Side-chain swaps in an antibody against the penicillinase repressor

The target was the penicillinase repressor from Eubacteriales.

Target sequence: MNSYYGLSEIEYELMQLFWQSDKELFFAEIVRYCNEQKGHDWAQTTIHTYLSRLIQKNVLTSSRKGYKRSYKAKVSEDELSGIWANKFIETSYENSVTKFLVSFTKKTKLSKEEIDHLHQFLDEQLPNDDSSI

Starting antibody Fv, with its heavy (H:) and light (L:) chains each numbered sequentially: VH: EVQLVQSGGDLVQPGGSLRLSCAVSGFTISDFPMTWVRQAPGRGLEWVSLIVRNGQTHYADSVKGRFTISRDNSKNTLYLQMNSLRVEDTAVYYCARRPLVNSKESLVEYWGQGTLVTVSS VL: DIQMTQSPSALSASVGDRVTITCQASQDIDYALNWYQQKPGKAPKLLIYDTDNLQTGVPSRFSGGGSGTDFTFTISSLQPEDIATYYCHQGMMKPRTFGQGTKVELK

This is the structural model for those sequences.
């Protein structure tokens, strides 16, 4: 497995910029990040292509602010992780969390602490008998 | 307080060598991109070199192969090693700290005071 | 390389005057146009980055505008301390290049 939640290594690096930024970023700022902070030597057309791919993958969004275009993450890293995990389970385990856990635990032993946390979490997901409300 | 204090400027003959220093305080030099910019007498500003946070280096075509930017993180100091100097390299040389784009706190650009390099026979 | 052409190369103005400097890039640089102030014997000082963003501590009488290839720098009311040479600078493409400068003097 050589992707970061379905992103290439370069795409993941770029998303880390947006997840770590305390503001929306204009194109010129993204170019400086790539070429001044990260030490790439990319043409602006190359950077524009990467941004377009990220938008097409629904992880990045842009908006027009006058004559400038700003960019921000459309989903958090945690949200993307969940999307990727769901897709992986859907395609590889017939959308069955149970089949995934069975396969995973054949090679990885869960600790008692982890088993107890799973029990507690799953119990909290069950509908309660709530007749008074 | 952020400070960039330059030294090492001199008069040298064509073909000579010189090393400029830029000692920084108020920040860790490896946390920011650092650059050299020069200004020939009575002329405008010209970018010379950049060292990025991960240590990769970049040069203007006019100095590539002759100049080397480096830093010593233990001394918090930026260097420019200038070899095979030419008359057209005569300038005031400035070091500067480049801003980080993803933090409003790191948007400020700081400059050294400049040091004169004169190349003449 | 991207050529940056400033206009005018020099100007004289009185205290309180509105001063405008233009900068033209030889290629589209989007919004990546910076403005520097340099006083004699001093290092350049960044005033405006990426067209219209004032650097921290820069007075509001300074402003910038434009996009693409055509940019402007304005001092709304010239003060004596604004006497300097002003440079535009593009930060989009390597090598990052400066304009030739505009010297602002008191009339």
């Amino acid at each position: 497995m050589n992707s970061y939640y379905g992103l290439s290594e370069i795409e993941y690096e770029l998303m880390q910029l947006f997840w770590q930024s305390d503001k929306e970023l204009f194109f010129a700022e993204i170019v400086r990040y790539c070429n001044e902070q990260k030490g790439h030597d990319w043409a602006q057309t190359t950077i524009h292509t990467y941004l377009s791919r990220l938008i097409q993958k629904n992880v990045l969004t842009s908006s027009r602010k006058g004559y400038k275009r700003s960019y921000k993450a459309k989903v958090s890293e945690d949200e993307l992780s969940g999307i990727w995990a769901n897709k992986f389970i859907e395609t590889s385990y017939e959308n069955s969390v149970t089949k995934f856990l069975v396969s995973f635990t054949k090679k990885t032993k869960l600790s008692k602490e982890e088993i107890d946390h799973l029990h507690q979490f799953l119990d909290e997901q069950l509908p309660n008998d709530d007749s008074s409300i | 307080e952020v400070q960039l204090v330059q030294s090492g400027g001199d008069l040298v003959q064509p073909g000579g060598s010189l090393r400029l220093s830029c000692a920084v305080s108020g920040f860790t030099i490896s946390d920011f991109p650092m650059t050299w910019v020069r200004q020939a007498p009575g002329r405008g500003l010209e970018w010379v070199s950049l060292i990025v946070r991960n240590g990769q280096t970049h040069y203007a075509d006019s100095v590539k192969g002759r100049f080397t930017i480096s830093r010593d993180n233990s001394k918090n100091t930026l260097y420019l090693q200038m070899n095979s100097l030419r008359v057209e390299d005569t300038a005031v040389y400035y070091c500067a700290r480049r801003p980080l784009v993803n933090s409003k706190e790191s948007l400020v650009e700081y400059w050294g005071q400049g040091t004169l390099v004169t190349v003449s026979s | 390389d991207i050529q940056m052409t400033q206009s005018p190369s020099a100007l004289s103005a009185s205290v309180g005057d509105r001063v405008t400097i233009t900068c033209q890039a030889s290629q589209d640089i989007d919004y990546a146009l910076n403005w520097y102030q340099q006083k004699p014997g001093k290092a350049p000082k960044l005033l405006i980055y990426d067209t219209d963003n004032l650097q921290t501590g820069v007075p509001s009488r300074f402003s910038g505008g434009g996009s693409g290839t055509d940019f402007t720098f304005t001092i709304s009311s010239l003060q004596p301390e604004d006497i300097a040479t002003y440079y535009c600078h593009q930060g989009m493409m390597k090598p990052r290049t400066f304009g030739q400068g505009t010297k602002v003097e008191l009339k």

Every structure and every statement about binding came from computation, and none from measurement.

The first trial made the swap H:His58→Phe in CDR-H2, where the histidine had only grazed Gly39 in a loop of the target (target residues carry no prefix). The swap was predicted to boost binding and was carried into the working design. The phenylalanine packed against Gly39, and nearby H:Gln56 gained a hydrogen bond to that residue's backbone. Contacts also changed in the light chain, so the benefit may have come from losing the histidine or from a general resettling, as much as from the new ring.

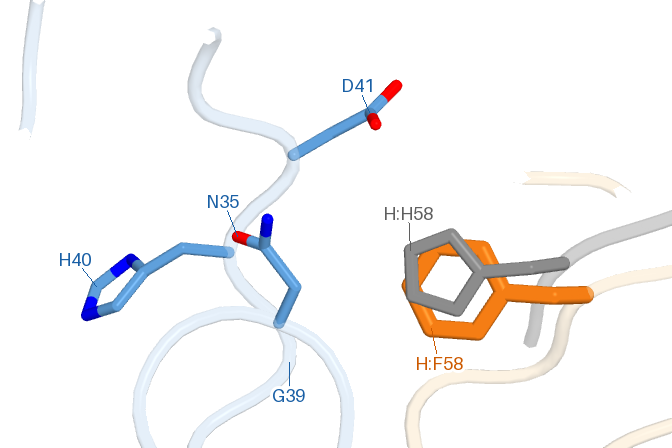
H:His58→Phe, with the old side chain in gray, the new one in orange, and target residues Asn35, Gly39, His40 and Asp41 in blue. Only one of the repeated predictions is pictured each time, with dashes for its possible hydrogen bonds; the text goes by what most predictions agree on, which may be fewer bonds.

The second trial tested L:Asp50→Thr in CDR-L2. The aspartate had formed a salt bridge with helical Arg32 and a backbone hydrogen bond to Lys68, while lying close to the like charge of Glu29. The predicted effect was negative. Threonine kept the backbone bond and packed on Phe26, but the salt bridge was gone. Pairing with Arg32 was probably worth more than relief from Glu29.

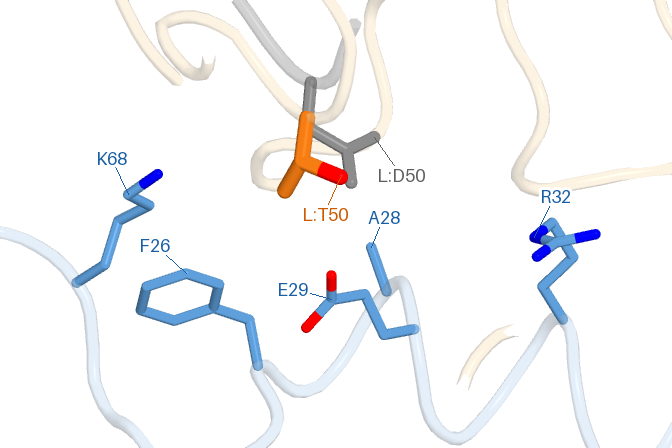
L:Asp50→Thr beside target residues Phe26, Glu29, Arg32 and Lys68.

In the third trial, H:Ser103→Tyr replaced a CDR-H3 residue that had brushed Asp22. This variant was predicted to bind more weakly. The tyrosine found no steady partner, while H:Val101 lost its backbone hydrogen bond to Lys23 and H:Asn102 lost its packing on Leu17. The bulky ring may have unsettled the loop without offering anything in return.

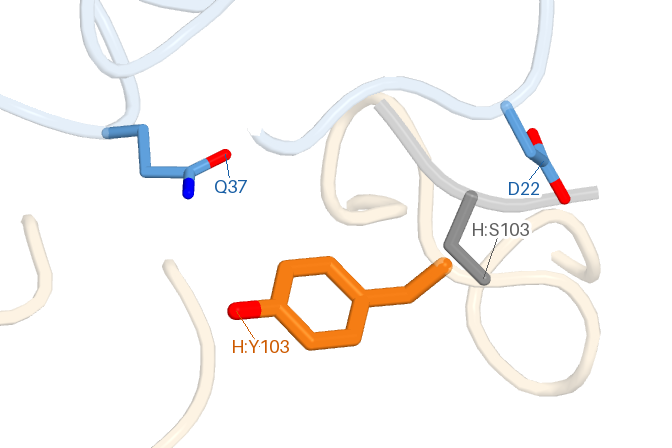
H:Ser103→Tyr with target residues Asp22 and Gln37.

The fourth trial, H:Phe58→Ser, removed the ring that rested on Gly39. Predicted binding was about the same, and phenylalanine stayed. Serine made no lasting contact, and the hydrogen bond from H:Gln56 to Gly39 disappeared. Ring packing therefore seemed dispensable at this stage, which suggested that the earlier gain owed something to removing histidine.

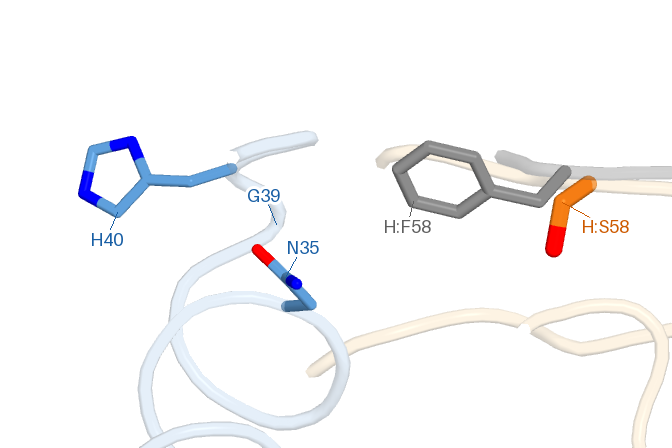
H:Phe58→Ser near target residues Asn35, Gly39 and His40.

The fifth trial made the swap L:Tyr31→Asp in CDR-L1. The tyrosine had packed on Phe26, Ala28 and Lys68 and hydrogen-bonded to the backbones of Phe27 and Ala28. Little change in binding was predicted, so the swap was set aside. Aspartate kept only the contact with Lys68, but added a salt bridge to it. The charge pair plausibly made up for the lost aromatic contacts.

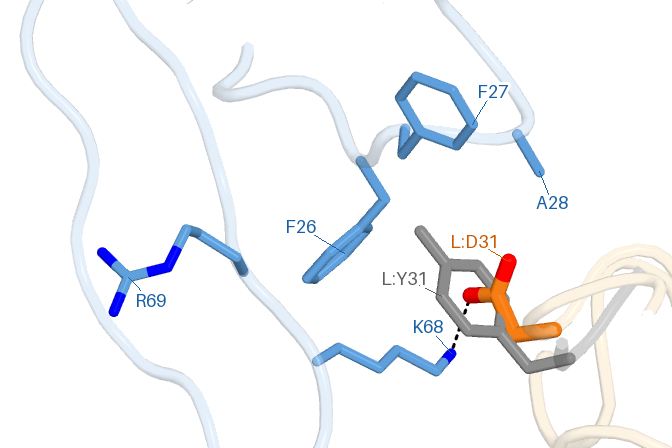
L:Tyr31→Asp with target residues Phe26, Phe27, Ala28 and Lys68.

The sixth trial combined L:Asp50→Gly and L:Asp52→Val, replacing the aspartates that paired with Arg32 and with Lys68, a strand residue. Together they were predicted to diminish binding. Glycine retained the backbone hydrogen bond to Lys68 and valine hardly reached that lysine, but neither could form a salt bridge. The cost could not be divided between the swaps, though it suggested again that these basic target residues favored acidic partners.

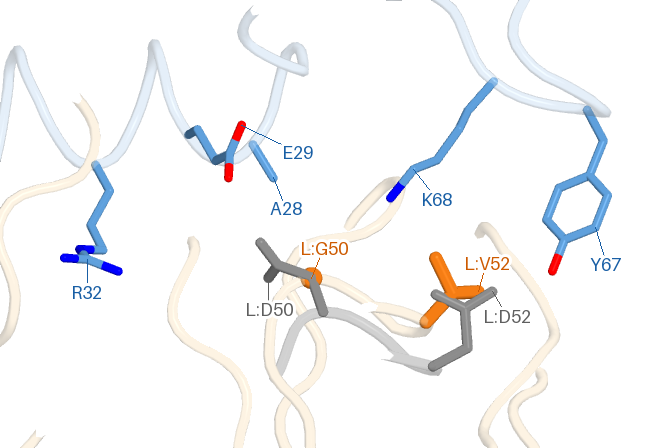
L:Asp50→Gly and L:Asp52→Val facing target residues Glu29, Arg32 and Lys68.

The seventh trial joined H:Ser103→Tyr with L:Tyr31→Trp. The serine had lain at the edge of Asp22, and the tyrosine against Phe26, Phe27, Ala28 and Lys68. The pair was predicted to bind worse. Tryptophan packed only on Lys68, and H:Tyr103 again lacked a stable contact. Since the heavy-chain swap had been unfavorable alone, it could have accounted for the decline, leaving the tryptophan's own effect unclear.

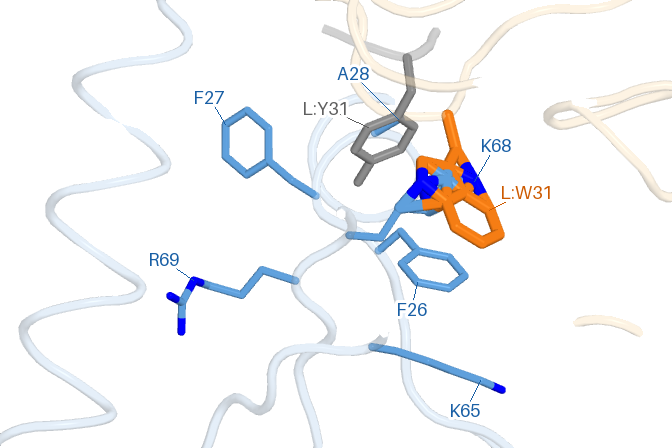
L:Tyr31→Trp among target residues Phe26, Phe27, Ala28 and Lys68.

The eighth trial introduced H:Arg53→Lys and H:Gln56→Leu in CDR-H2. The arginine had made slight contact with Gln37, while the glutamine had packed on Gly39 and hydrogen-bonded to its backbone. The predicted effect was neutral, and neither swap was kept. Lysine remained just as peripheral, and leucine preserved the packing without the hydrogen bond. That bond apparently contributed little, perhaps because water could satisfy the backbone equally well.

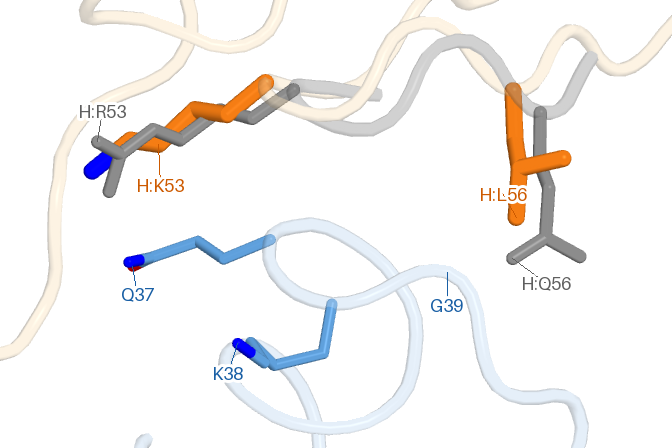
H:Arg53→Lys and H:Gln56→Leu beside target residues Gln37, Lys38 and Gly39.

The ninth trial changed only the aspartate paired with Lys68, through L:Asp52→Leu. Binding was predicted to weaken. Leucine held no steady contact with the target, and some heavy-chain contacts rearranged as well. Like valine before it, leucine offered no charge to the lysine, so the missing salt bridge was the likeliest cause.

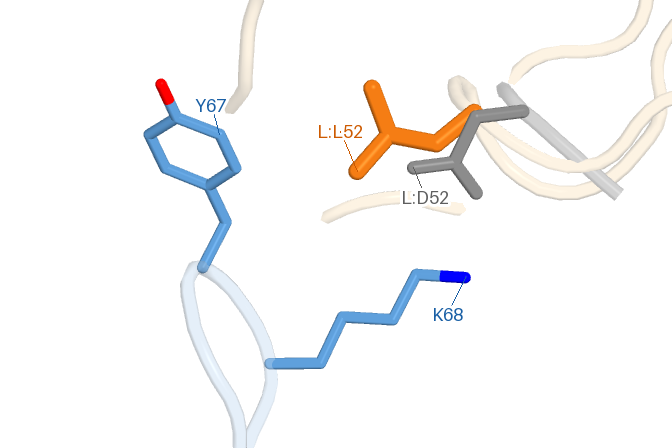
L:Asp52→Leu near target residues Tyr67 and Lys68.

The tenth trial paired H:Leu107→Glu with L:Tyr31→Leu. The CDR-H3 leucine had packed on Lys23, and the tyrosine had spanned Phe26 to Ala28 as well as Lys68. The variant was predicted to bind about as well as the working design and was not adopted. Glutamate formed a salt bridge with Lys23, while the new leucine packed only on Lys68. A gain and a loss may have canceled, or both swaps may have mattered little.

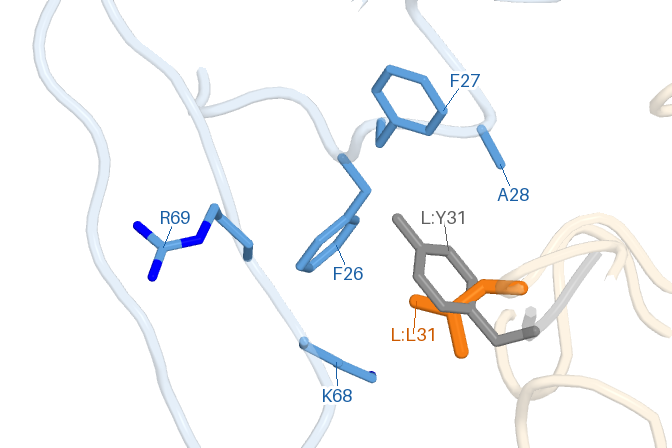
L:Tyr31→Leu with target residues Phe26, Phe27, Ala28 and Lys68.

The eleventh trial combined H:Leu107→Tyr with L:Arg96→Asn. The leucine had lain against Lys23, and the arginine, in CDR-L3, had packed on helical Glu36 and formed a salt bridge with it. This combination was predicted to bind more tightly, and both swaps entered the working design. Tyrosine packed on Arg32, whereas asparagine scarcely reached Glu36, against which H:Pro33 and H:Arg98 now packed. An aromatic ring suits the flat, charged end of an arginine, and removing L:Arg96 may have eased the crowding of positive charge near Arg32. Neither swap was tried alone, so the credit belonged to the pair.

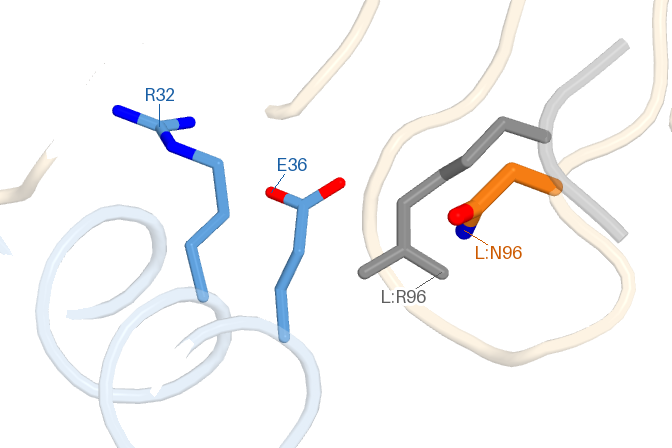
L:Arg96→Asn beside target residues Arg32 and Glu36.

In the twelfth trial, L:Met92→Asn replaced a CDR-L3 residue that had packed on Phe27, Val31 and Gln44. No real change in binding was predicted, and methionine was retained. Asparagine packed on Val31 and Arg32 and hydrogen-bonded to Arg32 and the Ala28 backbone, while L:Lys94 lost a salt bridge with Asp41. The new polar contacts seemed only to balance what had been given up.

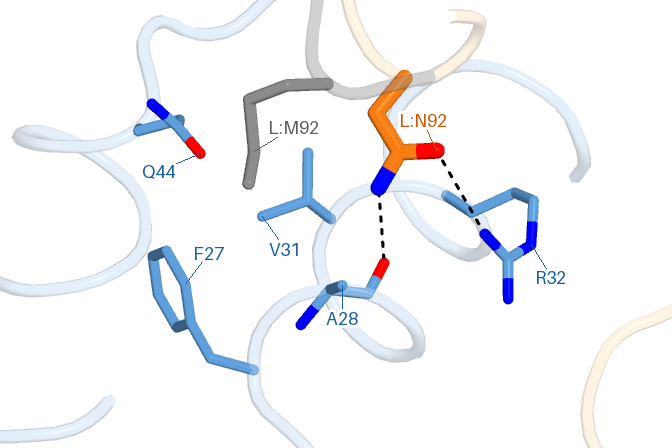
L:Met92→Asn among target residues Phe27, Ala28, Val31, Arg32 and Gln44.

The thirteenth trial made the swap H:Leu100→Ile, at a CDR-H3 position that packed on Gln37. Predicted binding held steady, and the working design stayed as it was. Isoleucine packed on the same glutamine. The two side chains are alike in size and hydrophobicity, and this contact apparently tolerated either branching pattern.

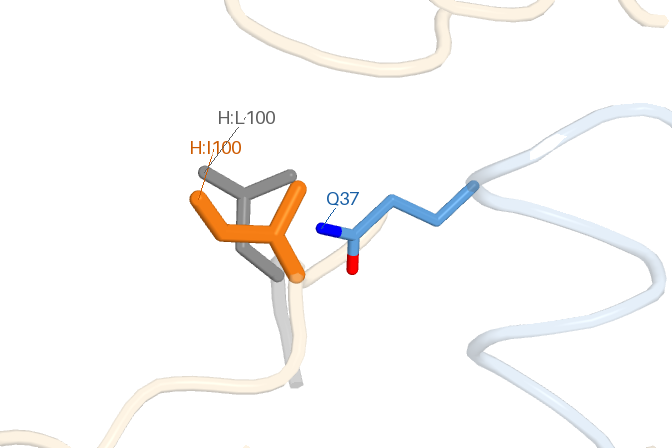
H:Leu100→Ile against target residue Gln37.

The fourteenth trial tested L:Gly91→Ile in CDR-L3, where glycine had come only just within reach of Arg32. The predicted effect was positive, and the swap was carried forward. Isoleucine packed on Arg32 and L:Asp30 gained contact with Phe27, although L:Tyr31 no longer packed on Phe26 or Ala28. The added side chain probably filled space beside the arginine, whose long hydrocarbon stem can accept a nonpolar neighbor.

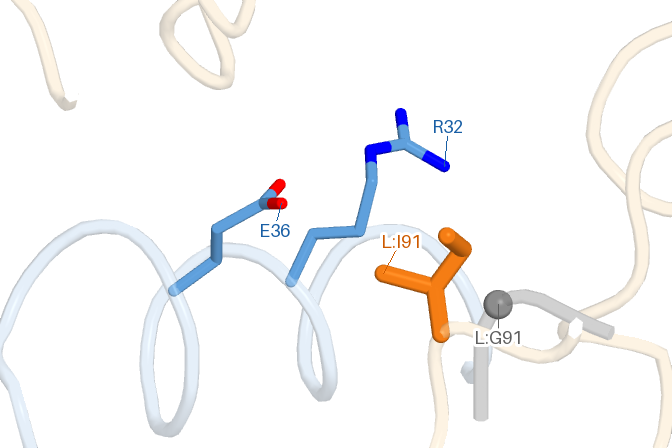
L:Gly91→Ile beside target residues Arg32 and Glu36.

The fifteenth trial brought together H:Gln56→Lys and L:Asp30→Ser. By then the glutamine only skimmed Lys38 and Gly39, while the CDR-L1 aspartate packed on Phe27. The variant was predicted to bind neither better nor worse, and both swaps were dropped. Lysine hydrogen-bonded to the Gly39 backbone, and serine maintained the Phe27 contact. Restoring a bond to Gly39 seemed to matter as little as losing one had.

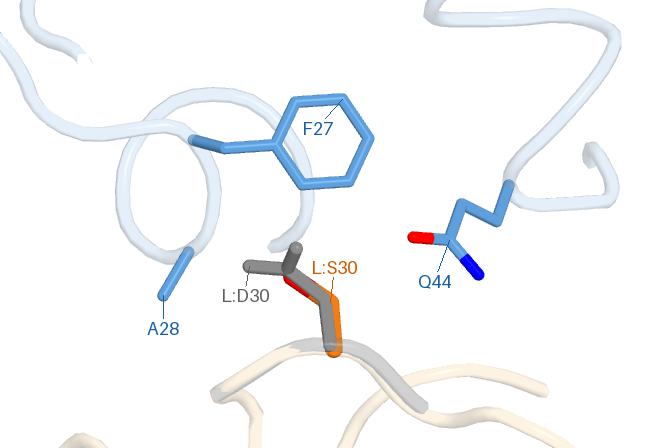
L:Asp30→Ser with target residues Phe27, Ala28 and Gln44.

The sixteenth trial, H:Tyr107→Arg, exchanged the ring that packed on Arg32. The swap was predicted to diminish binding. The new arginine formed a salt bridge with Asp22 instead, and the antibody shifted on the target, with H:Phe58 leaving Gly39 and H:Asn102 leaving Ser21. A positive side chain was presumably a poor neighbor for Arg32, and the new charge pair did not appear to repay the lost packing.

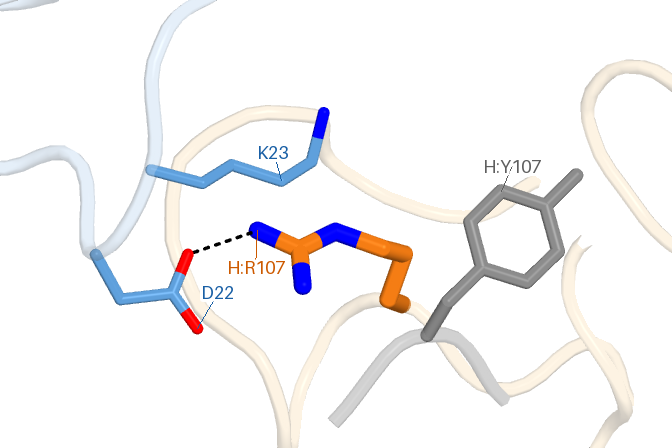
H:Tyr107→Arg with target residues Asp22 and Lys23, the old binder superimposed on the new pose.

The seventeenth trial applied L:Asp30→Ser alone, again replacing the aspartate that rested on Phe27. Predicted binding was essentially unchanged, and the aspartate stayed. Serine packed on Phe27 in its place. L:Asp28 lost a backbone hydrogen bond to Gln44, while L:Met92 gained packing on Ala43 and L:Lys94 on Asp41. The contact with Phe27 apparently did not need a negative charge.

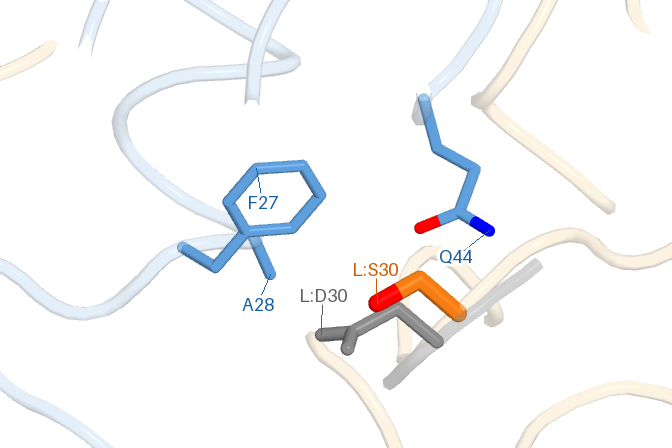
L:Asp30→Ser on its own, near target residues Phe27, Ala28 and Gln44.

The best design overall came from the fourteenth trial and carried H:His58→Phe, H:Leu107→Tyr, L:Arg96→Asn and L:Gly91→Ile. It was predicted to bind far better than the starting antibody, although confidence in its modeled interface was only moderate.

Final design: VH: EVQLVQSGGDLVQPGGSLRLSCAVSGFTISDFPMTWVRQAPGRGLEWVSLIVRNGQTFYADSVKGRFTISRDNSKNTLYLQMNSLRVEDTAVYYCARRPLVNSKESYVEYWGQGTLVTVSS VL: DIQMTQSPSALSASVGDRVTITCQASQDIDYALNWYQQKPGKAPKLLIYDTDNLQTGVPSRFSGGGSGTDFTFTISSLQPEDIATYYCHQIMMKPNTFGQGTKVELK

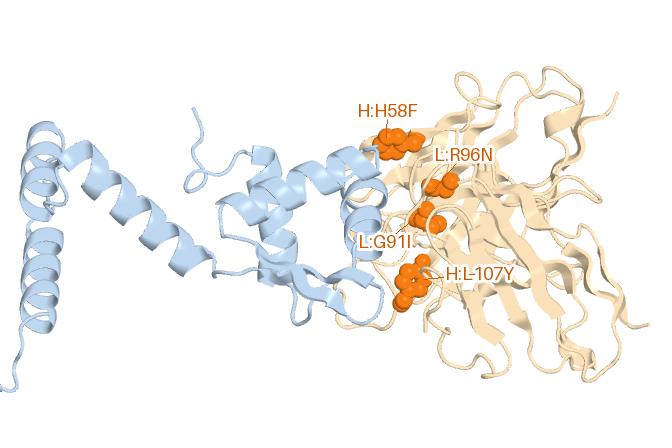
The final complex, with the target in pale blue, the antibody in pale orange, and side chains that differ from the start as orange spheres.

The predictions favored a binder built around the target's Arg32, with an acidic partner at L:50, nonpolar bulk at L:91 and an aromatic ring at H:107, the last gained together with asparagine at L:96. They also favored an acid at L:52 to pair with Lys68. Further along the helix, Glu36 paired with H:Arg98 and packed against H:Pro33 and H:Leu50, while H:Val101 lay on Glu29, Arg32 and Tyr33. These residues, like the salt bridges from H:Lys104 to Asp22 and from L:Lys94 to Asp41, helped form the modeled interface but were never varied.

Elsewhere the predictions were permissive. They accepted leucine or isoleucine at H:100 against Gln37, favored phenylalanine over histidine at H:58 with serine doing about as well, and tolerated the alternatives tried at H:56, L:30 and L:92, as well as aspartate at L:31. They disfavored removing either CDR-L2 acid, placing a bulky tyrosine at H:103, and putting arginine at H:107. New hydrogen bonds or salt bridges did not by themselves signal tighter predicted binding; what the models favored most consistently was close packing around Arg32 with the CDR-L2 charge pairs intact.